# Substitutions in a nanobody designed against an ABM domain-containing protein

The target is an ABM domain-containing protein from Pseudomonadota.

Target sequence: MFLLLAELNAAPSATREVENILKGLVEVARSESGNLAYAVHRQQESATAFVLYELYRDRAACNEHLASTPVQQALKRFEHLLAAPPRIVFCDTVAAAGVG

Starting nanobody, numbered sequentially like the target: EVQLQASGGGFVQPGGSLRLSCAASGATVDDYNTGWFRQAPGKEREFVSAILILGIDLHYYADSVKGRFTISRDNSKNTVYLQMNSLRAEDTATYYCAWVREDIFDPDKIYWGQGTQVTVSS

Predicted complex (target, then binder):
């Protein structure tokens, strides 16, 4: 499996808008056969930070998600809504339980 | 070997403009996340602007420079630019360009240009 782990820091005035966009991306992921899990988290120690857990069958499925129109539109909106560039880590799964 | 050449710094009055350039050899700009950082004497290096490639080009700016600075790239010249308008004294720093492969998140694989000095003073 292939993980995309992202940390997004919204500008203080944009936190609700970022959250709403991310909720929409969860619904996009429900229709993607290559997505195994898509979870949006609010970081407990921050009012503006989100952590995204996106698990895919493989790298190709992740790339298809990133290339999709709804995701590209969300990424363009985030250019003006985030306080800094997102931090993104790509990982190969070594072991897992409860997925799949 | 990736080598980065930063240029375009200089002395400018407040309200003036400068355009920084970062040209590369041994690398293709399309394969890299690219950005600009700056460091004033006695301060830590800070983020200024970046282009991230996630299927499309995404442009980010530090709050202190939003609306004044514009990052861009020219693939035919293998170059990243920083257009700096409405310059202020607090923009005085050494500016560094940085390139990292979009598919590698290893801090030891960040390529840094030599700094170019920007001085904003009346």
């Amino acid at each position: 499996m292939f993980l995309l782990l992202a940390e997004l820091n919204a500008a203080p005035s944009a936190t609700r808008e970022v959250e709403n966009i991310l909720k929409g991306l969860v619904e996009v992921a429900r229709s993607e056969s290559g997505n195994l899990a898509y979870a949006v988290h609010r970081q407990q120690e921050s009012a503006t930070a989100f952590v995204l857990y996106e698990l895919y069958r493989d790298r190709a499925a992740c790339n298809e998600h990133l290339a999709s129109t709804p995701v590209q539109q969300a990424l363009k909106r985030f250019e003006h809504l985030l306080a800094a560039p997102p931090r993104i880590v790509f990982c190969d799964t070594v072991a897992a339980a409860g997925v799949g | 070997e990736v080598q980065l050449q930063a240029s375009g710094g200089g002395f400018v009055q407040p309200g003036g403009s400068l355009r920084l350039s970062c040209a590369a050899s041994g690398a293709t700009v399309d394969d890299y996340n690219t950005g600009w950082f700056r460091q004033a004497p006695g301060k830590e290096r800070e983020f200024v602007s970046a282009i991230l490639i996630l299927g499309i080009d995404l442009h980010y700016y530090a709050d202190s420079v939003k609306g004044r600075f514009t990052i861009s790239r020219d693939n035919s010249k293998n170059t990243v630019y920083l257009q700096m308008n409405s310059l202020r004294a607090e923009d005085t720093a050494t500016y560094y360009c940085a390139w990292v492969r979009e598919d590698i998140f290893d801090p030891d694989k960040i390529y840094w240009g030599q700094g170019t000095q920007v001085t904003v003073s009346s």

All structures and effects on binding come from computational prediction, and none is a measured result.

## CDR2 and the target's helical face

Once L54M+F105W is adopted, the binder is predicted to hold the target about as tightly as before, so the starting design remains the parent. In CDR2, M54 keeps leucine's contacts with target L75 and I88 and also reaches target L66. In CDR3, W105 trades packing on target I88 and F90 for contact with R87 and a backbone hydrogen bond to I88. These gains may be offset by the loss of hydrogen bonds from binder D57 to target K76 and from binder H59 to target E79.

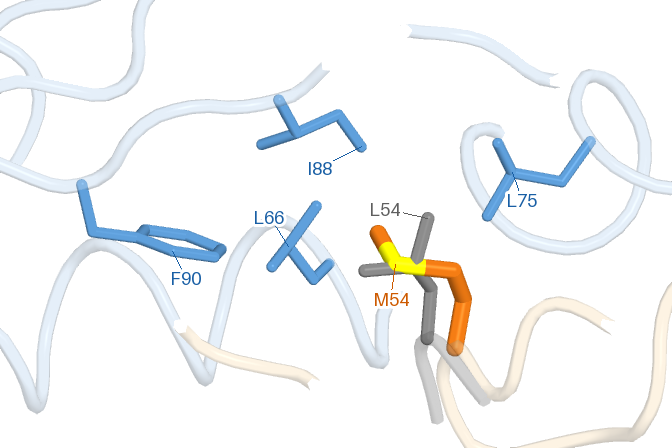
L54M beside target L66, L75, I88 and F90, with the old side chain gray, the new one orange and target residues blue. The close-ups each come from a single predicted structure, whose polar contacts are dashed; the description keeps to bonds found in a majority of the models.

The predicted change in binding for L54F+D57E is a decrease. In the parent, L54 nestles against target L75 and I88, and D57 forms a backbone hydrogen bond with target K76. The mutant cannot be placed reliably on the target. A rigid aromatic ring may fit poorly at position 54, but the two substitutions cannot be separated.

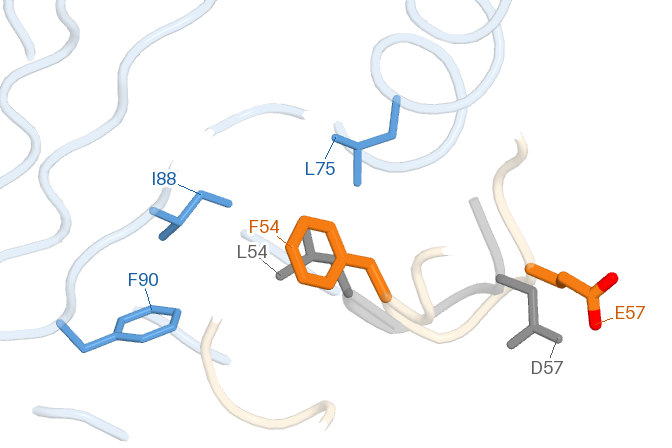
L54F+D57E with target L75, I88 and F90.

For I56H+H59Q, computed affinity is severely compromised. The pair replaces an isoleucine lying against target Q72 and K76 and a histidine hydrogen-bonded to target E79, both on the helical face. Again the model finds no dependable binding position, so the cause remains unclear.

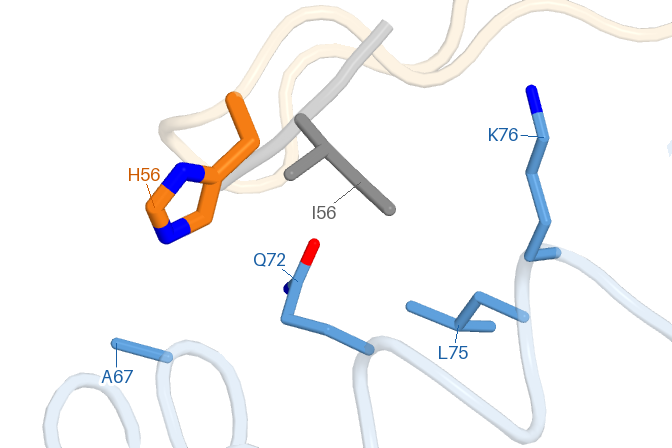
I56H near target A67, Q72, L75 and K76.

With L54R+L58N, the modelled complex seems far more loosely bound. Both parent leucines touch target L75, with L54 also meeting I88 and L58 meeting K76 and E79. The mutant's placement is uncertain, but putting a charge and a short amide against this largely nonpolar patch plausibly removes hydrophobic packing.

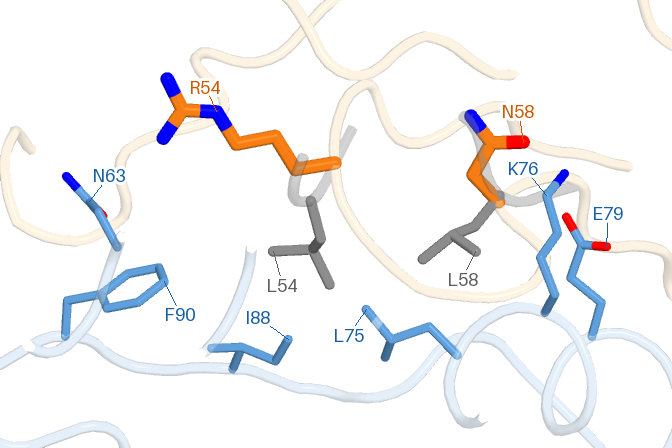
L54R+L58N laid onto the parent's pose, near target L75, K76, E79 and I88.

If the binder takes on I56S+L58K, its engagement with the target will likely be preserved, and the parent is unchanged. S56 only grazes target Q72, giving up most of isoleucine's packing. K58 still lies against target L75 and E79 and adds a hydrogen bond to Q72. Lysine's long carbon chain can apparently stand in for part of a leucine, and a large side chain at 56 seems dispensable.

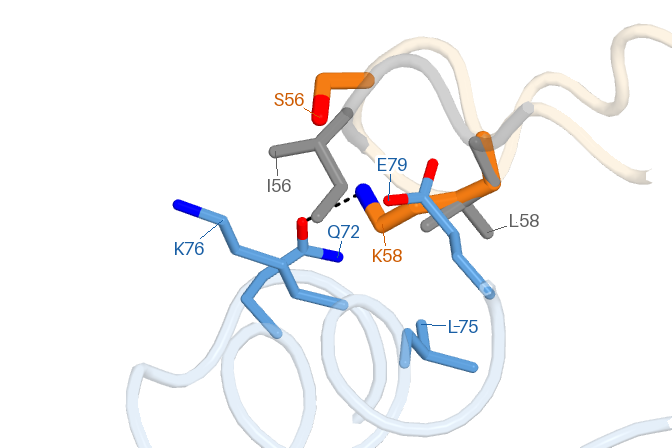
I56S+L58K with target Q72, L75, K76 and E79.

## CDR3 at the target's strand, and CDR2 positions 56 and 57

Once V100A+E102Q is adopted, the binder is predicted to grip the target more tightly, and this mutant becomes the parent. Position 100 makes no lasting target contact as either residue. E102 makes none either, whereas Q102 rests on target F90 and hydrogen-bonds to its backbone. An amide can donate a hydrogen bond, which a charged carboxylate cannot, and is easier to bury beside a ring. Binder D103 also gains a salt bridge to target R87. The contacts point to E102Q, although V100A could help by shaping the loop.

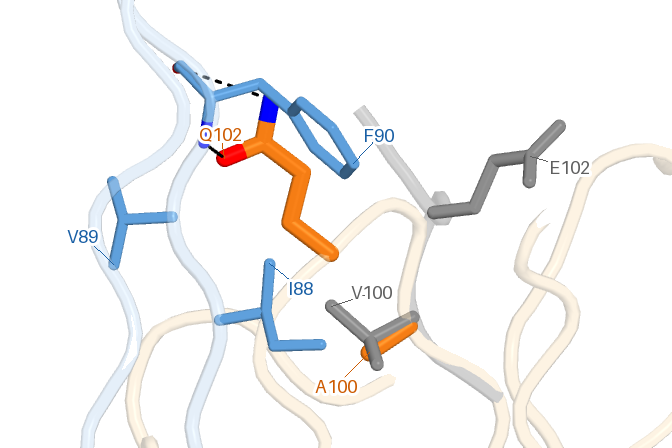
V100A+E102Q near target I88, V89 and F90, with the old binder laid onto the new pose.

For I56V+D103E, the expected change in binding is downward. V56 keeps contact with target Q72 but not K76. E103 loses aspartate's salt bridge to target R87, and binder Q102 slips off the side chain of target F90. Since the earlier serine mutant tolerates less packing at 56, the disturbance in CDR3 is the likelier cause.

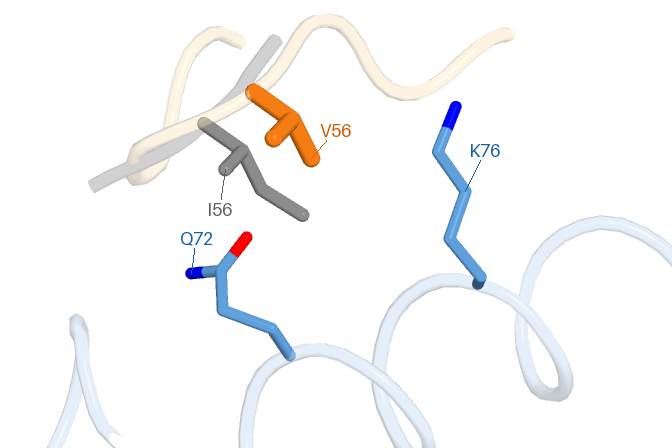
I56V with target Q72 and K76.

The predicted affinity of I56G+I110T is improved, and both substitutions pass into the parent. G56 gives up the packing on target Q72 and K76, while binder L54 gains a backbone hydrogen bond to Q72 and leaves target L75. Position 110, in CDR3, has no steady target contact before or after. Glycine may let CDR2 settle more comfortably, but the same bond appears in the serine and valine mutants, so the contacts do not fully explain the gain.

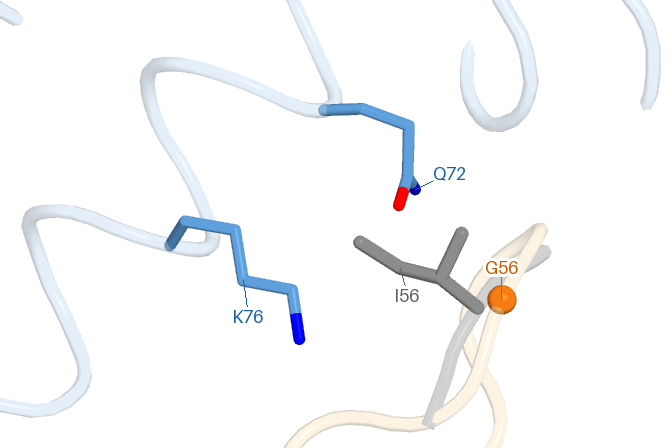
I56G with target Q72 and K76.

With D57E+F105L, the modelled complex seems more tightly bound, and this mutant is carried forward as the parent. E57 keeps the backbone hydrogen bond to target K76, and L105 lies against target P85 and R87 just as phenylalanine does. The only new contact is between binder L52 and target P85. A smaller side chain at 105 may let the loops sit closer, though either substitution could be responsible.

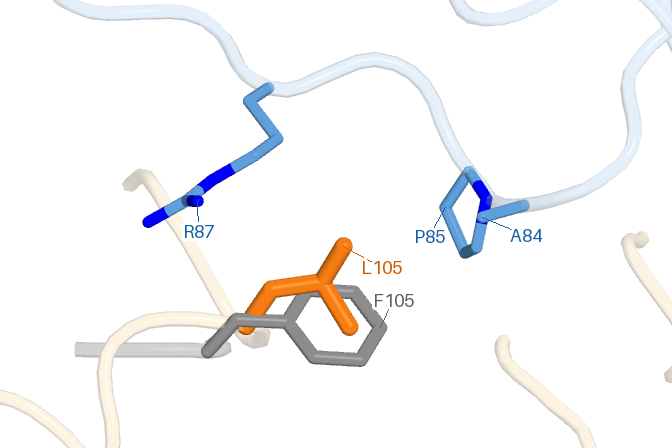
F105L with target A84, P85 and R87.

## Hydrophobic and charged contacts in both loops

If the binder takes on L54M+H59R, its engagement with the target will likely be impaired. M54 retains leucine's contacts and adds target L75. The binder's new R59 keeps the backbone hydrogen bond to target E79 but brings a positive charge close to target K76. Repulsion is a reasonable explanation, particularly as methionine at 54 is tolerated in the first mutant.

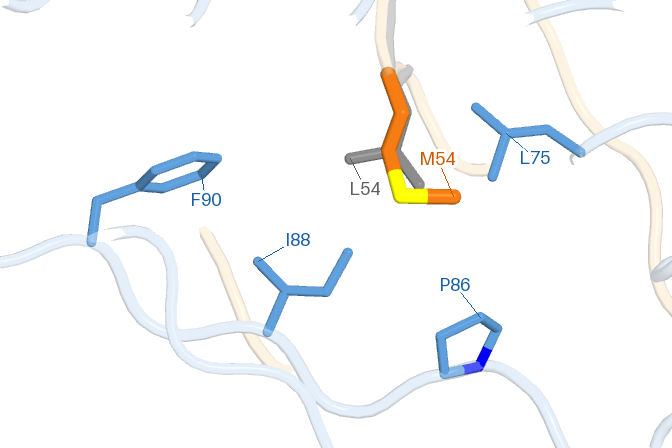
L54M with target L75, P86, I88 and F90.

Once D103N+L105F is adopted, the binder is predicted to hold the target far more loosely. D103 lies along target R87 and pairs with its charge, whereas neutral N103 only brushes target R87 and I88. F105 touches target P85 and R87, as leucine does. Losing the salt bridge is the visible cost, but the restored ring may add to it.

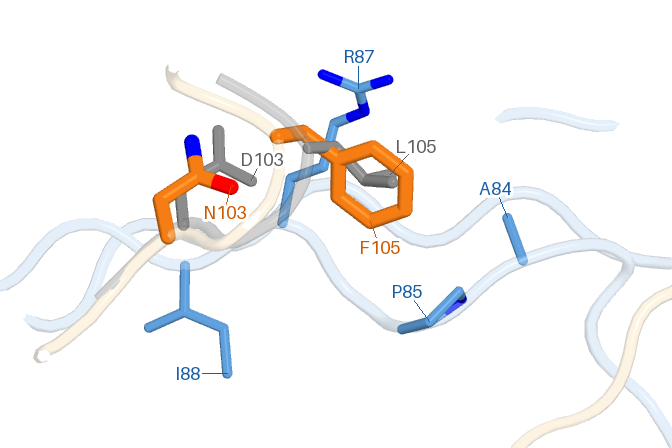
D103N+L105F with target A84, P85, R87 and I88.

The computed change in binding for L54I+L105F is a large decrease. I54 adds packing on target L66 and L75, and F105 keeps leucine's partners, but binder D103 no longer lies along target R87. The extra contacts evidently do not ensure a better fit. Isoleucine's branch near the backbone or the bulkier residue at 105 may strain the interface.

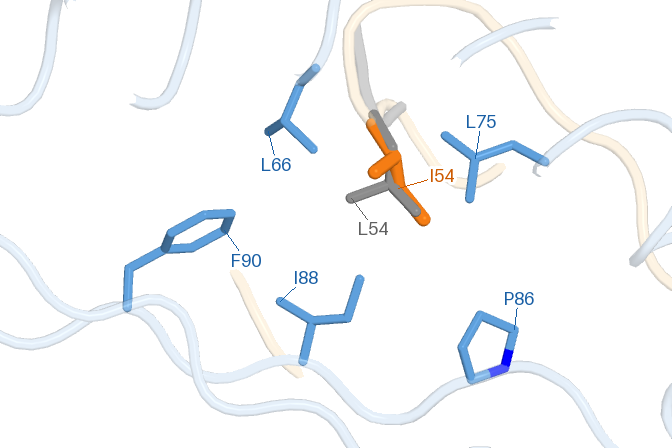
L54I with target L66, L75, P86, I88 and F90.

For Q102P+D106E, predicted affinity is compromised. P102 still touches target F90 but has no donor to replace glutamine's hydrogen bond to that backbone. In the same loop, E106 turns aspartate's glancing contact with target R87 into a salt bridge. This added charge pair seems insufficient to offset the lost bond or the stiffening that proline imposes.

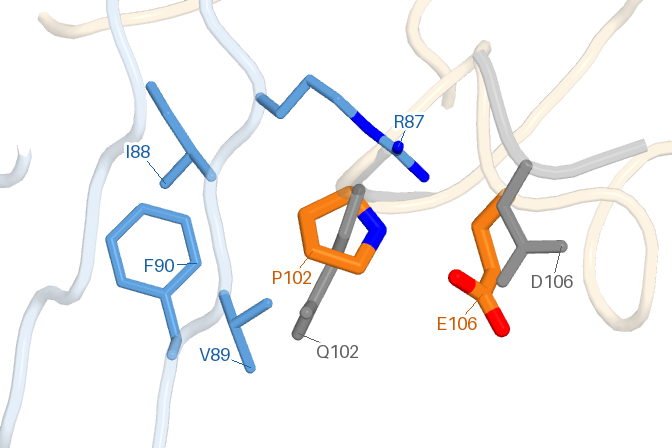
Q102P+D106E with target R87, I88, V89 and F90.

## The tip of CDR2 and the contacts near target F90

With G55L+Q102L, the modelled complex seems more loosely bound. L55 presses on target L66 and A67, which glycine hardly reaches, but binder L54 loses its hydrogen bond to target Q72 and its contact with I88. L102 keeps neither of glutamine's interactions with target F90. The added hydrophobic bulk appears to unsettle both loops.

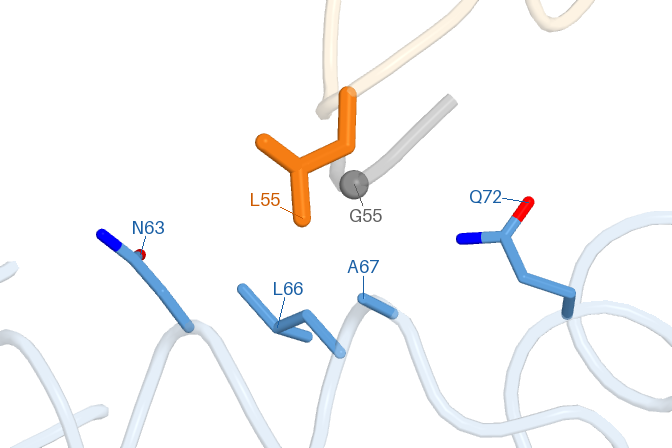
G55L with target N63, L66, A67 and Q72.

If the binder takes on L54I+D103Q, its engagement with the target will likely be greatly impaired. I54 again adds contacts with target L66 and L75. Q103 leaves target R87 and hydrogen-bonds to the target's own R59, while binder Q102 loses its bond to the backbone of target F90. A neutral amide seems a poor replacement for the salt bridge, though isoleucine may share the blame.

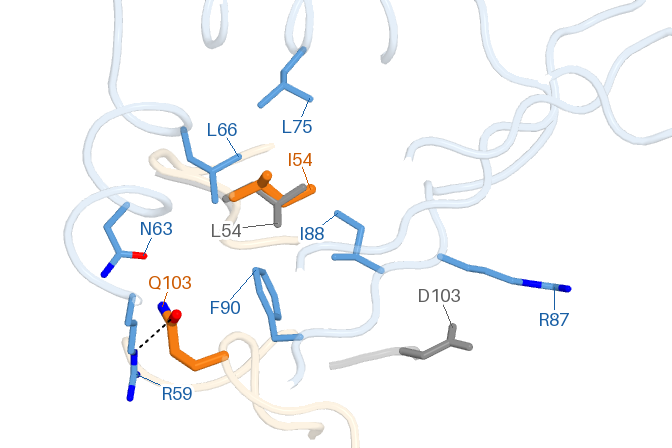
L54I+D103Q with target R59, L66, L75, R87, I88 and F90.

Once G55T+D103E is adopted, the binder is predicted to bind much more weakly. T55 gains packing on target L66. E103 this time keeps the salt bridge to target R87 and adds a hydrogen bond to the backbone of I88. However, binder Q102 loses target F90, and binder L54 loses its bond to target Q72. Both glutamate mutants disturb Q102, which suggests that length matters at 103 as well as charge.

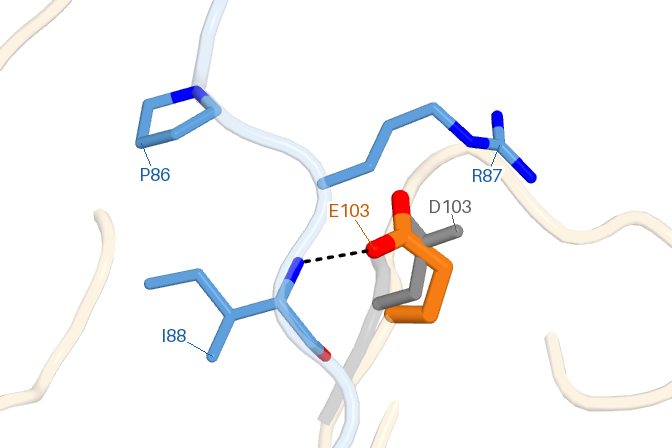
D103E with target P86, R87 and I88.

For Q102N+L105F, the predicted change in binding is a decrease. Asparagine has glutamine's amide on a shorter stem, and N102 only skims target I88 and F90, without the backbone hydrogen bond. F105 again meets target P85 and R87. Insufficient reach at 102 is a plausible cause, although phenylalanine also appears in the two other weakened mutants that reverse F105L.

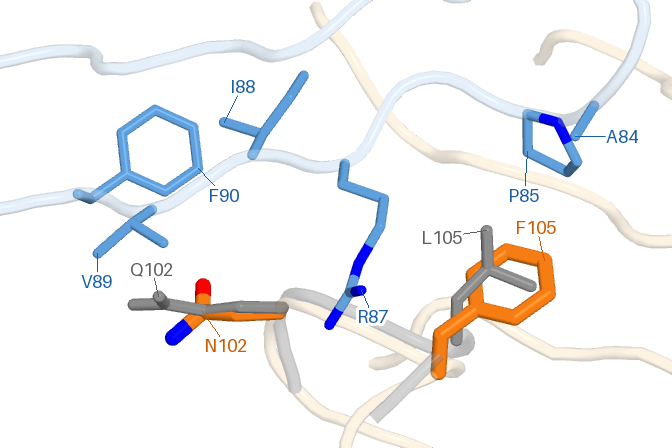
Q102N+L105F with target P85, R87, I88 and F90.

The computed affinity of G55A+Q102L is compromised. Compared with glycine, A55 gains packing on target L66 and A67 and a backbone hydrogen bond to Q72. L102 now lies against target I88 and F90 but cannot hydrogen-bond through its side chain. Nonpolar contact seems not to replace glutamine's bond, though losing glycine's flexibility may also contribute.

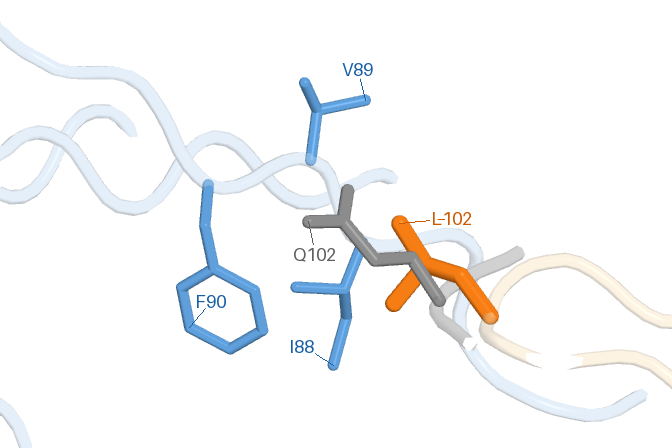
Q102L with target I88, V89 and F90.

## What the target asks of a binder

The best design carries I56G+D57E+V100A+E102Q+F105L+I110T. It is predicted to bind far better than the starting nanobody, and its interface is modelled with confidence.

Final sequence: EVQLQASGGGFVQPGGSLRLSCAASGATVDDYNTGWFRQAPGKEREFVSAILILGGELHYYADSVKGRFTISRDNSKNTVYLQMNSLRAEDTATYYCAWARQDILDPDKTYWGQGTQVTVSS

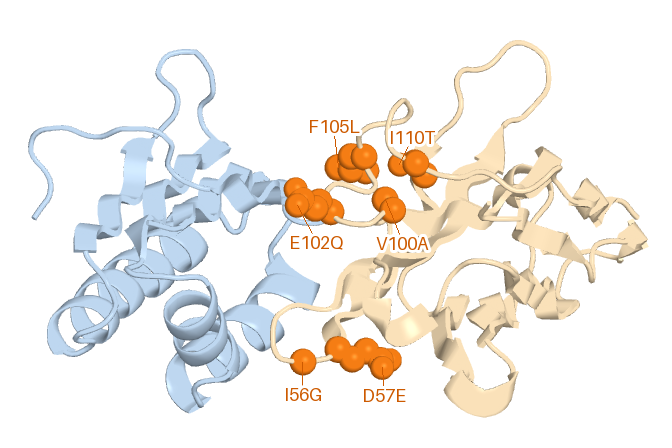
The whole final complex, with the target pale blue, the binder pale orange and side chains that differ from the start as orange spheres.

Along the target's strand, the predictions favor precisely sized side chains in CDR3. Binder Q102 reaches the backbone of target F90, binder D103 pairs with target R87, and binder L105 covers target P85 and R87. Every mutant that replaces Q102 or D103, or returns L105 to phenylalanine, is predicted to bind less well, although each also carries a second substitution.

On the helical face, the predictions favor binder L54 against target I88 and binder L58 against target L75, K76 and E79, with lysine apparently tolerated at 58. Glycines suit binder positions 55 and 56, while E57 and H59 make backbone hydrogen bonds with target K76 and E79, respectively. Binder F47, L52 and Y60, which are never varied, provide nonpolar cover for the target's P85 and P86 loop.

The predictions argue against aromatic, charged or β-branched residues at binder position 54, a positive charge at 59 near target K76, and added bulk at 55. Above all, they disfavor gaining extra packing at the expense of the polar contacts with target R87 and the F90 backbone.